Target: a bacterial CoA-binding protein.

Target sequence: MNPTEYGLIAVVGVSDNASKYGYKIFRDLLKAGYPVKGVNPKGGFVLGNRLYPSLDEIEKRPDLVITVIPPDATVAVIEQCNKLGIKTVWMQPGSESPAALKKAKLYGIKTVTACFMVQKGVW

Starting nanobody (VHH) sequence: QVQLQESGGGLVQAGGSLRLSCAKSGRGFILLSMGWFRQAPGKEREFVAAISYIDGSTNYADSVKGRFTILRDKGMNTAYLQMNSLEPEDTAVYYCAARVLSLARGRPETFWGQGTQVTVSS

Co-folded model of the target and the binder:
Amino acid sequence: MNPTEYGLIAVVGVSDNASKYGYKIFRDLLKAGYPVKGVNPKGGFVLGNRLYPSLDEIEKRPDLVITVIPPDATVAVIEQCNKLGIKTVWMQPGSESPAALKKAKLYGIKTVTACFMVQKGVW
Amino acid sequence: QVQLQESGGGLVQAGGSLRLSCAKSGRGFILLSMGWFRQAPGKEREFVAAISYIDGSTNYADSVKGRFTILRDKGMNTAYLQMNSLEPEDTAVYYCAARVLSLARGRPETFWGQGTQVTVSS
């Protein structure tokens, strides 16, 4: 695995509940060999990996943030991405809002509003 | 940003085998899947096989099932197409394709190689 080709990914909204998309996305990226860190304000561990309470506690700046959180919380994540210089955010269904998209546009942050489970498929 | 280079094409007798390789280069994306398409003279380009770089799932065209196998390397740089029991109707230019999520553009994109000729003689 060559982490510099893909950059560091942060998944915001990871929990230890295996039925939730935050867990599934984190698991899939780990298994695929991407450098990925999970974020949850409550901390904890998932699949043997420490969860970070916030994006700014991750030592290396993520190149991509994936949000799997309520729309209201996504606005705060966009603010944090701007502060940290993160230029791309991938919002899962149920995580986007007009306010978050407006802020991302204002900050020059590229957004993807697409379902990870669909995008991981094949032709 | 993403460049694809096919190799391994050539002339083979019916019943023979070939392995195609597709090398991917470039930065600033998440690789989602890679695949192979082919175009015979006078025909439209058609799907052959694909593999997910996220979960390893595969898909094959009915005409190649059981004869062709798509494989990937762990380094996410190369996809392979193992072609066994080749028939004259497999003669075509074979194109590699990659679906990526471009970090700079924030959207899924598909990139294509320039193609490699496979000719199956009877």

All structures here were predicted, and the binding outcomes were computed from their interfaces rather than measured.

## Design 1: position 106

The nanobody's glycine 106, in CDR3, was mutated to phenylalanine. The glycine had lightly brushed Lys110, Thr111 and Val112 on a target strand. The mutation was predicted to impair binding severely, and the starting design remained the parent. No reliable binding geometry emerged, perhaps because the loop needed glycine's flexibility or had no room for a ring.

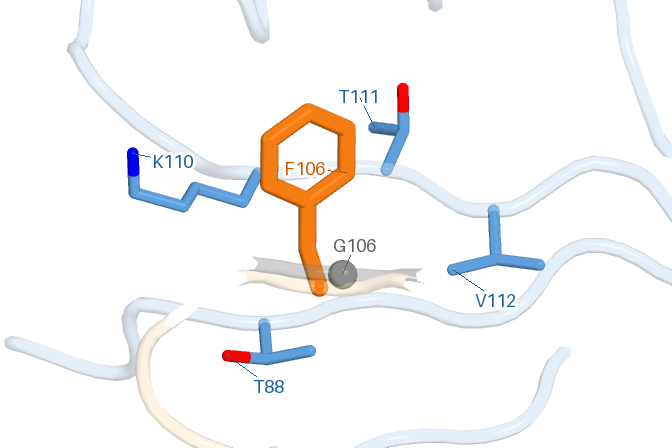
Glycine 106 to phenylalanine, with the old side chain in gray, the new one in orange, and target Thr88, Lys110, Thr111 and Val112 in blue. These views use one predicted model apiece and draw its polar contacts as dashes; the discussion ignores those that don't recur across predictions.

## Design 2: position 35

Glycine 35 in CDR1, which just reached the target's Trp123, was mutated to asparagine. This was predicted to be very damaging and was dropped. The complex could not be modelled with confidence. In the parent, nanobody Phe37, Phe47, Ala50, Ala97 and Arg99 surrounded that tryptophan, so the glycine probably left space for its ring.

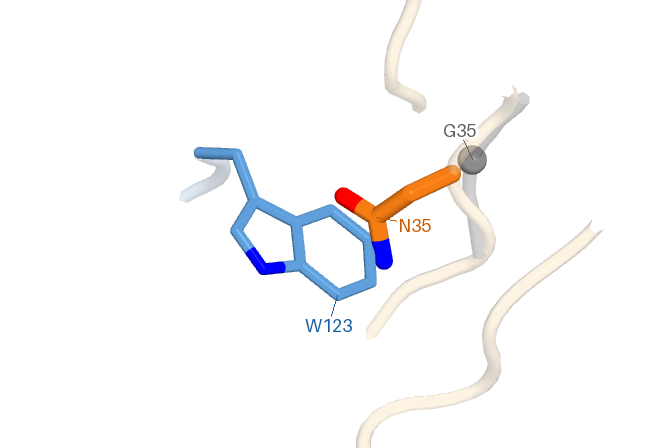
Glycine 35 to asparagine, laid onto the parent's pose beside target Trp123.

## Design 3: positions 35 and 53

This design combined glycine 35 to tyrosine with tyrosine 53 to phenylalanine in CDR2. The old residues had made glancing contact with target Trp123 and Ala32, respectively. It was predicted to bind far more weakly, and the parent was kept. Its placement on the target was uncertain. Crowding of Trp123 was again plausible, although the two mutations' effects could not be separated.

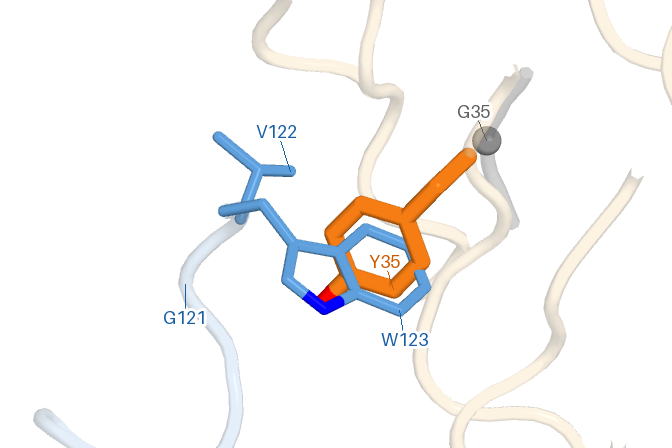
Glycine 35 to tyrosine, laid onto the parent's pose with target Gly121, Val122 and Trp123.

## Design 4: positions 29 and 33

CDR1 received phenylalanine 29 to tyrosine and serine 33 to glycine. The phenylalanine had grazed target Glu5 and Tyr6, and the serine had grazed target Gly121, Val122 and Trp123. The pair was predicted to be very harmful and was discarded.

Tyr29 kept the same faint contacts, while Gly33 stayed near only Trp123. Nanobody Phe47 and Ala50 lost their packing against target Trp123 and Val122, and Ser52 lost its hydrogen bond to the target's Lys120 backbone. Nanobody Asp55 also approached the like-charged target Asp28. These changes may have outweighed some new packing elsewhere.

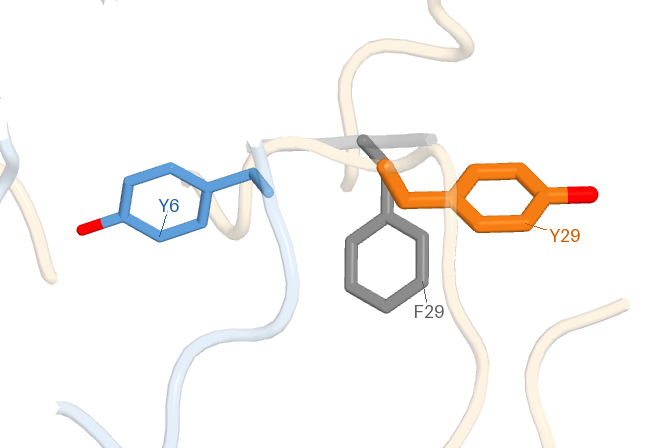
Phenylalanine 29 to tyrosine, shown with target Tyr6.

## Design 5: position 26

Glycine 26 in CDR1, in marginal contact with target Glu5, was mutated to aspartate. Binding was predicted to be greatly impaired, so the parent stood. The model gave no dependable pose to explain this, though repulsion from Glu5 or strain in the loop backbone could have contributed.

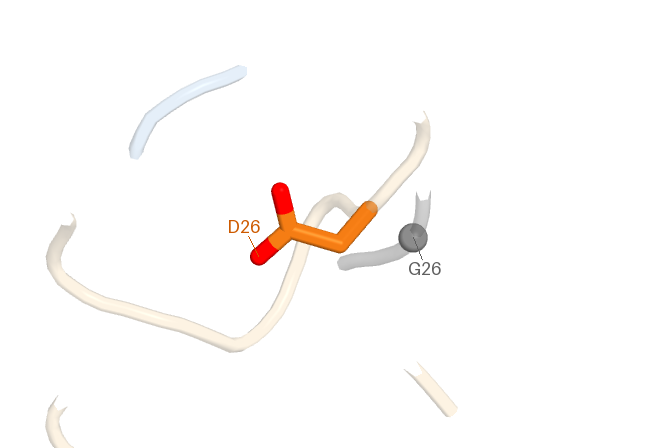
Glycine 26 to aspartate, with no target residue close enough to be drawn.

## Design 6: positions 31 and 32

Leucine 31 to glutamate and leucine 32 to phenylalanine were made together in CDR1. Leu31 had formed a backbone hydrogen bond to target Tyr34, and Leu32 had rested against target Gln119. The design was predicted to bind more tightly and became the parent.

Glu31 kept the backbone bond and added packing against target Tyr6. Phe32 reached target Trp90, Phe116, Gln119 and Lys120. Nanobody Arg27 replaced Lys24 in a salt bridge with target Glu5, and Phe29 settled against target Gly7 and Ile9. The broader CDR1 contact may have helped, but this comparison could credit neither mutation alone.

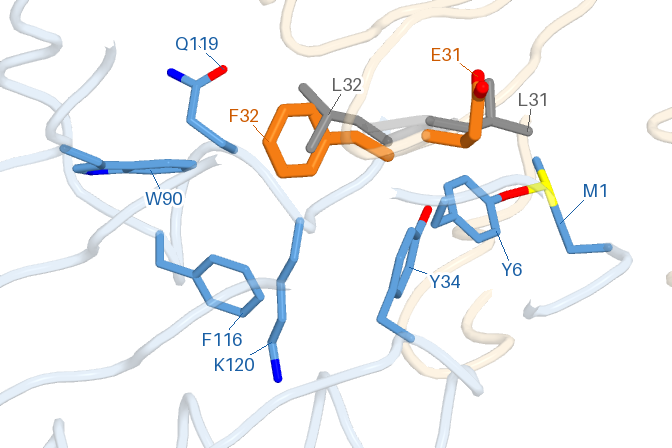
Leucine 31 to glutamate and leucine 32 to phenylalanine, with target residues including Tyr6, Tyr34, Trp90, Phe116 and Gln119.

## Design 7: position 52

Serine 52 in CDR2, which hydrogen-bonded to the backbone of target Lys120, was mutated to threonine. The change was predicted to be highly damaging and was not kept. Thr52 lost the bond and only skimmed target Lys120 and Gly121, while contacts in CDR1 also rearranged. Threonine retains a hydroxyl, but its extra methyl group probably kept that hydroxyl from lining up with the target backbone.

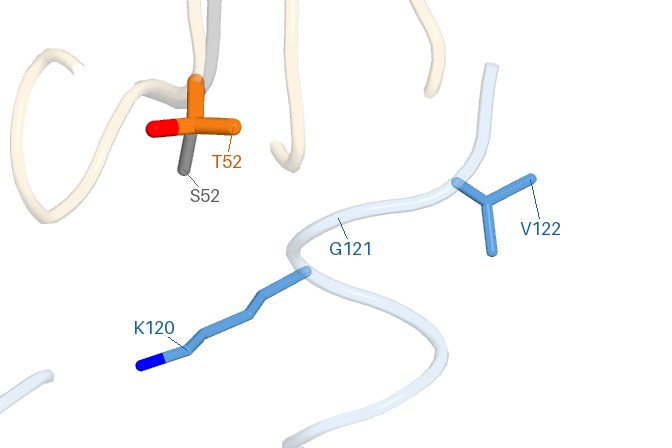
Serine 52 to threonine, beside target Lys120, Gly121 and Val122.

## Design 8: position 30

Isoleucine 30 in CDR1 was mutated to phenylalanine. It had sat in a hydrophobic patch formed by target Ile9, Tyr34, Leu64 and Trp90. The mutation was predicted to impair binding, leaving the parent in place.

The ring gained target Leu29 and Phe116 but lost Leu64. Nanobody Glu31 came close to the like-charged target Glu5, whose salt bridge with Arg27 disappeared. Fitting the larger side chain may have displaced the rest of the loop.

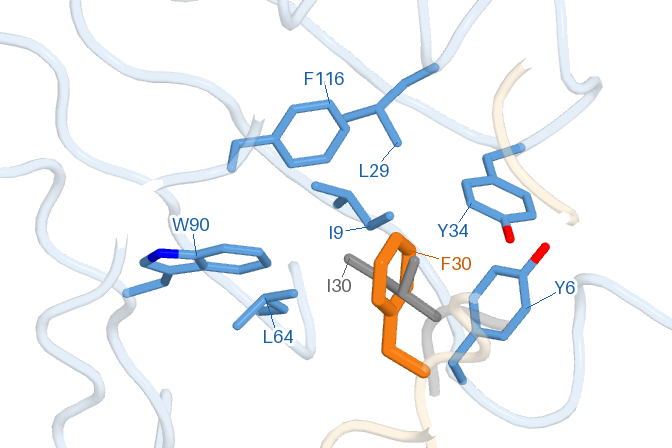
Isoleucine 30 to phenylalanine, among target residues including Ile9, Leu29, Tyr34, Leu64, Trp90 and Phe116.

## Design 9: positions 30 and 99

Isoleucine 30 to tyrosine was paired with arginine 99 to phenylalanine in CDR3. Ile30 had occupied the hydrophobic patch, while Arg99 had lain against target Trp123 and hydrogen-bonded to the target's Gly121 backbone. The combination was predicted to be severely harmful, and neither mutation was retained. No trustworthy pose resulted. Phenylalanine cannot make arginine's side-chain hydrogen bonds, and tyrosine may have been too bulky for the patch, so either could have been responsible.

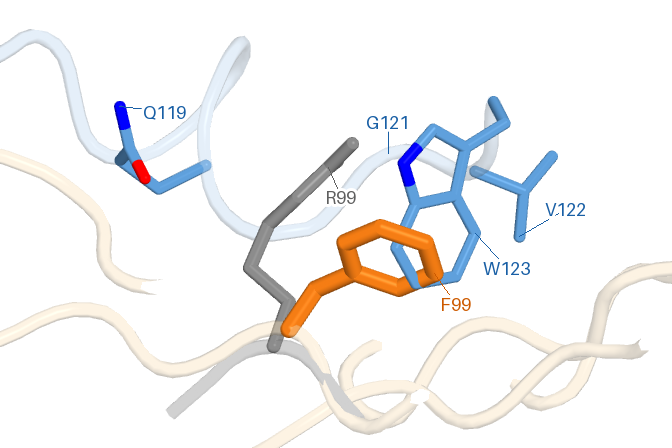
Arginine 99 to phenylalanine, laid onto the parent's pose with target Gln119, Gly121, Val122 and Trp123.

## Design 10: position 35

Glycine 35, still at the edge of target Trp123, was mutated to aspartate. This design was predicted to bind much more weakly and was set aside. Like the asparagine and tyrosine variants, it could not be placed reliably. Similar results from such different side chains suggested a lack of room, with charge burial a possible extra cost here.

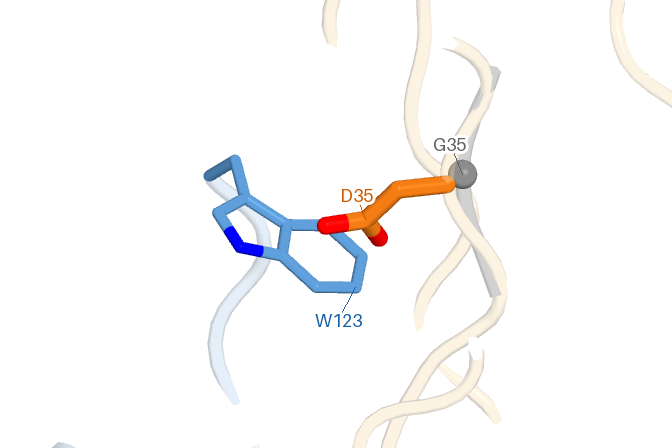
Glycine 35 to aspartate, laid onto the parent's pose next to target Trp123.

## Design 11: position 108

Proline 108 in CDR3, which lay against target Val112 and Gln119, was mutated to phenylalanine. The mutation was predicted to be advantageous and was carried forward.

Phe108 kept Gln119 and exchanged Val112 for target Trp90. Nanobody Arg99 regained a hydrogen bond to target Gln119, and Leu103 a backbone bond to target Thr88, although the Arg27 salt bridge and Phe29 packing were lost. Aromatic contact with Trp90 probably helped seat CDR3.

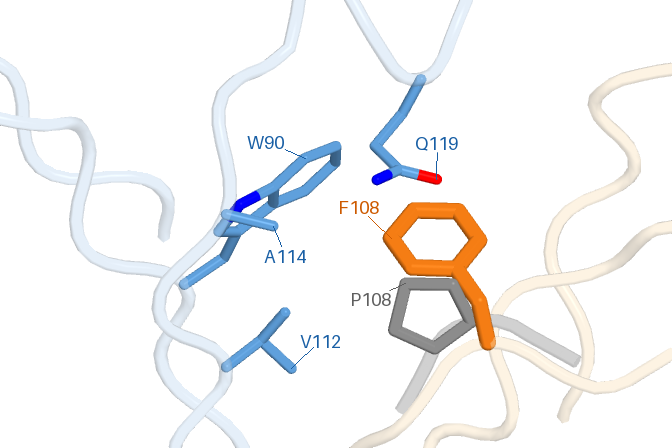
Proline 108 to phenylalanine, with target Trp90, Val112, Ala114 and Gln119.

## Design 12: position 31

Glutamate 31 was mutated back to leucine. In the parent, its contact was the backbone hydrogen bond to target Tyr34. The reversion was predicted to improve binding, and this design became the parent.

Leu31 kept that bond, which needs no particular side chain. Salt bridges formed from nanobody Lys24 to target Glu5 and from nanobody Asp55 to target Lys120, while Phe32 lost contact with Lys120. Removing a negative charge in the neighbourhood of Glu5 may have been the benefit.

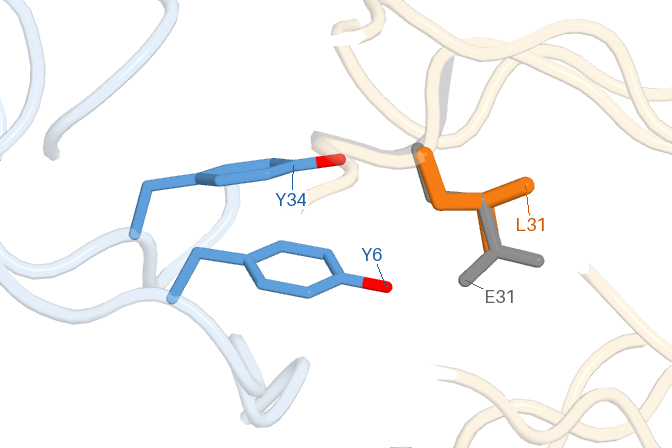
Glutamate 31 to leucine, shown with target Tyr6 and Tyr34.

## Design 13: position 54

Isoleucine 54 in CDR2, nestled against target Tyr34, Phe116 and Lys120, was mutated to serine. This was predicted to impair binding sharply and was not adopted. Ser54 touched only Lys120, and nanobody Phe47, Ala50 and Arg99 lost contacts with the target's C-terminal residues. A small polar side chain probably could not cover the aromatic surface that isoleucine had buried.

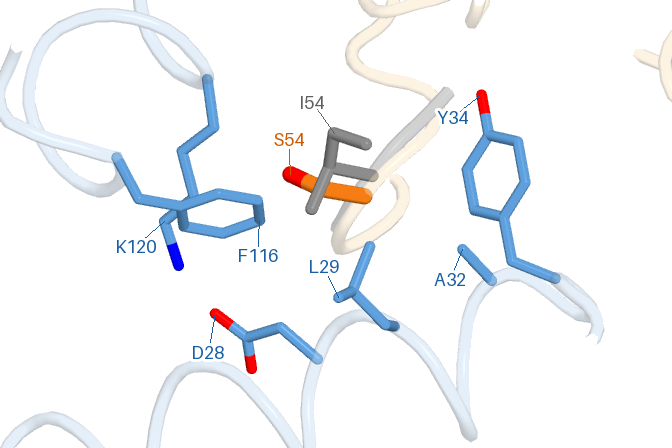
Isoleucine 54 to serine, with target Asp28, Leu29, Ala32, Tyr34, Phe116 and Lys120.

## Design 14: position 32

Phenylalanine 32, in contact with target Trp90, Phe116 and Gln119, was mutated back to leucine. The change was predicted to be tolerated, with about the same binding, and the parent kept Phe32.

Leu32 only grazed target Tyr34, Gln119 and Lys120, while nanobody Phe108 gained contact with target Ala114. The ring at position 32 seemed dispensable here, perhaps because Phe108 also covered Trp90. This design differed from the start only at position 108, suggesting that Phe108 alone could supply most of the predicted gain.

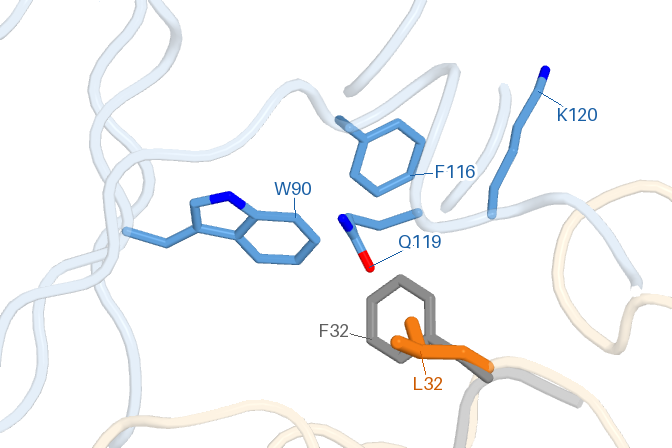
Phenylalanine 32 to leucine, beside target Trp90, Phe116, Gln119 and Lys120.

## Design 15: positions 30 and 31

Isoleucine 30 to valine was combined with leucine 31 to lysine. Ile30 had contacted target Ile9, Tyr34 and Leu64, and Leu31 had made the backbone bond to Tyr34. The pair was predicted to be very damaging, and the parent was retained.

The pose shifted. Val30 lay against target Tyr6 and Tyr34 and took over the backbone bond, Lys31 had no stable contact, and Phe32 left target Trp90 and Gln119. Valine may have underfilled the hydrophobic patch, but its effect was not separated from the lysine's.

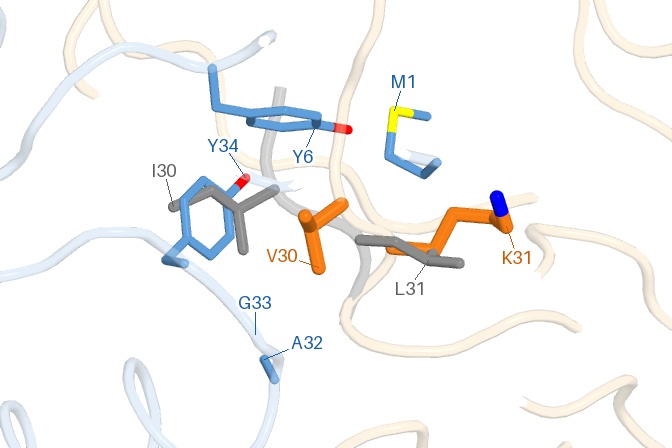
Isoleucine 30 to valine and leucine 31 to lysine, with the parent laid onto the new pose near target Met1, Tyr6, Ala32, Gly33 and Tyr34.

## What the predictions favored

Design 12 was the best overall, with a confidently modelled interface, and was predicted to bind far more tightly than the start. It carried leucine 32 to phenylalanine and proline 108 to phenylalanine.

Final sequence: QVQLQESGGGLVQAGGSLRLSCAKSGRGFILFSMGWFRQAPGKEREFVAAISYIDGSTNYADSVKGRFTILRDKGMNTAYLQMNSLEPEDTAVYYCAARVLSLARGRFETFWGQGTQVTVSS

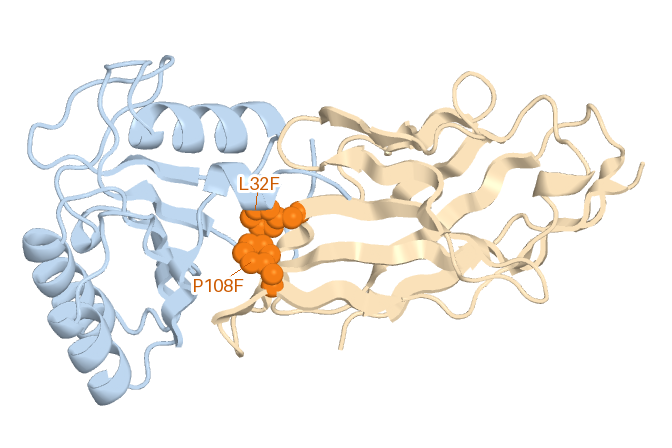
The final complex, with the target in pale blue, the nanobody in pale orange and the side chains that differ from the start as orange spheres.

The predictions favored a nanobody that enclosed the target's terminal Trp123 with Phe37, Phe47, Ala50, Ala97 and Arg99, and kept glycine at position 35. Nanobody Ser52, Asn59 and Arg99 supplied hydrogen bonds to the nearby target backbone.

On the target's hydrophobic surface, they favored isoleucine at nanobody positions 30 and 54 and phenylalanine at 108, against target Trp90. Nanobody Leu101 and Leu103 also covered this surface but were never varied. With Phe108 present, position 32 accepted leucine or phenylalanine, and leucine was preferred to glutamate at 31.

The predictions argued against adding a side chain at 35, branching at 52, a small polar residue at 54, aromatic bulk at 30 or 106, and acidic CDR1 residues near the target's Glu5.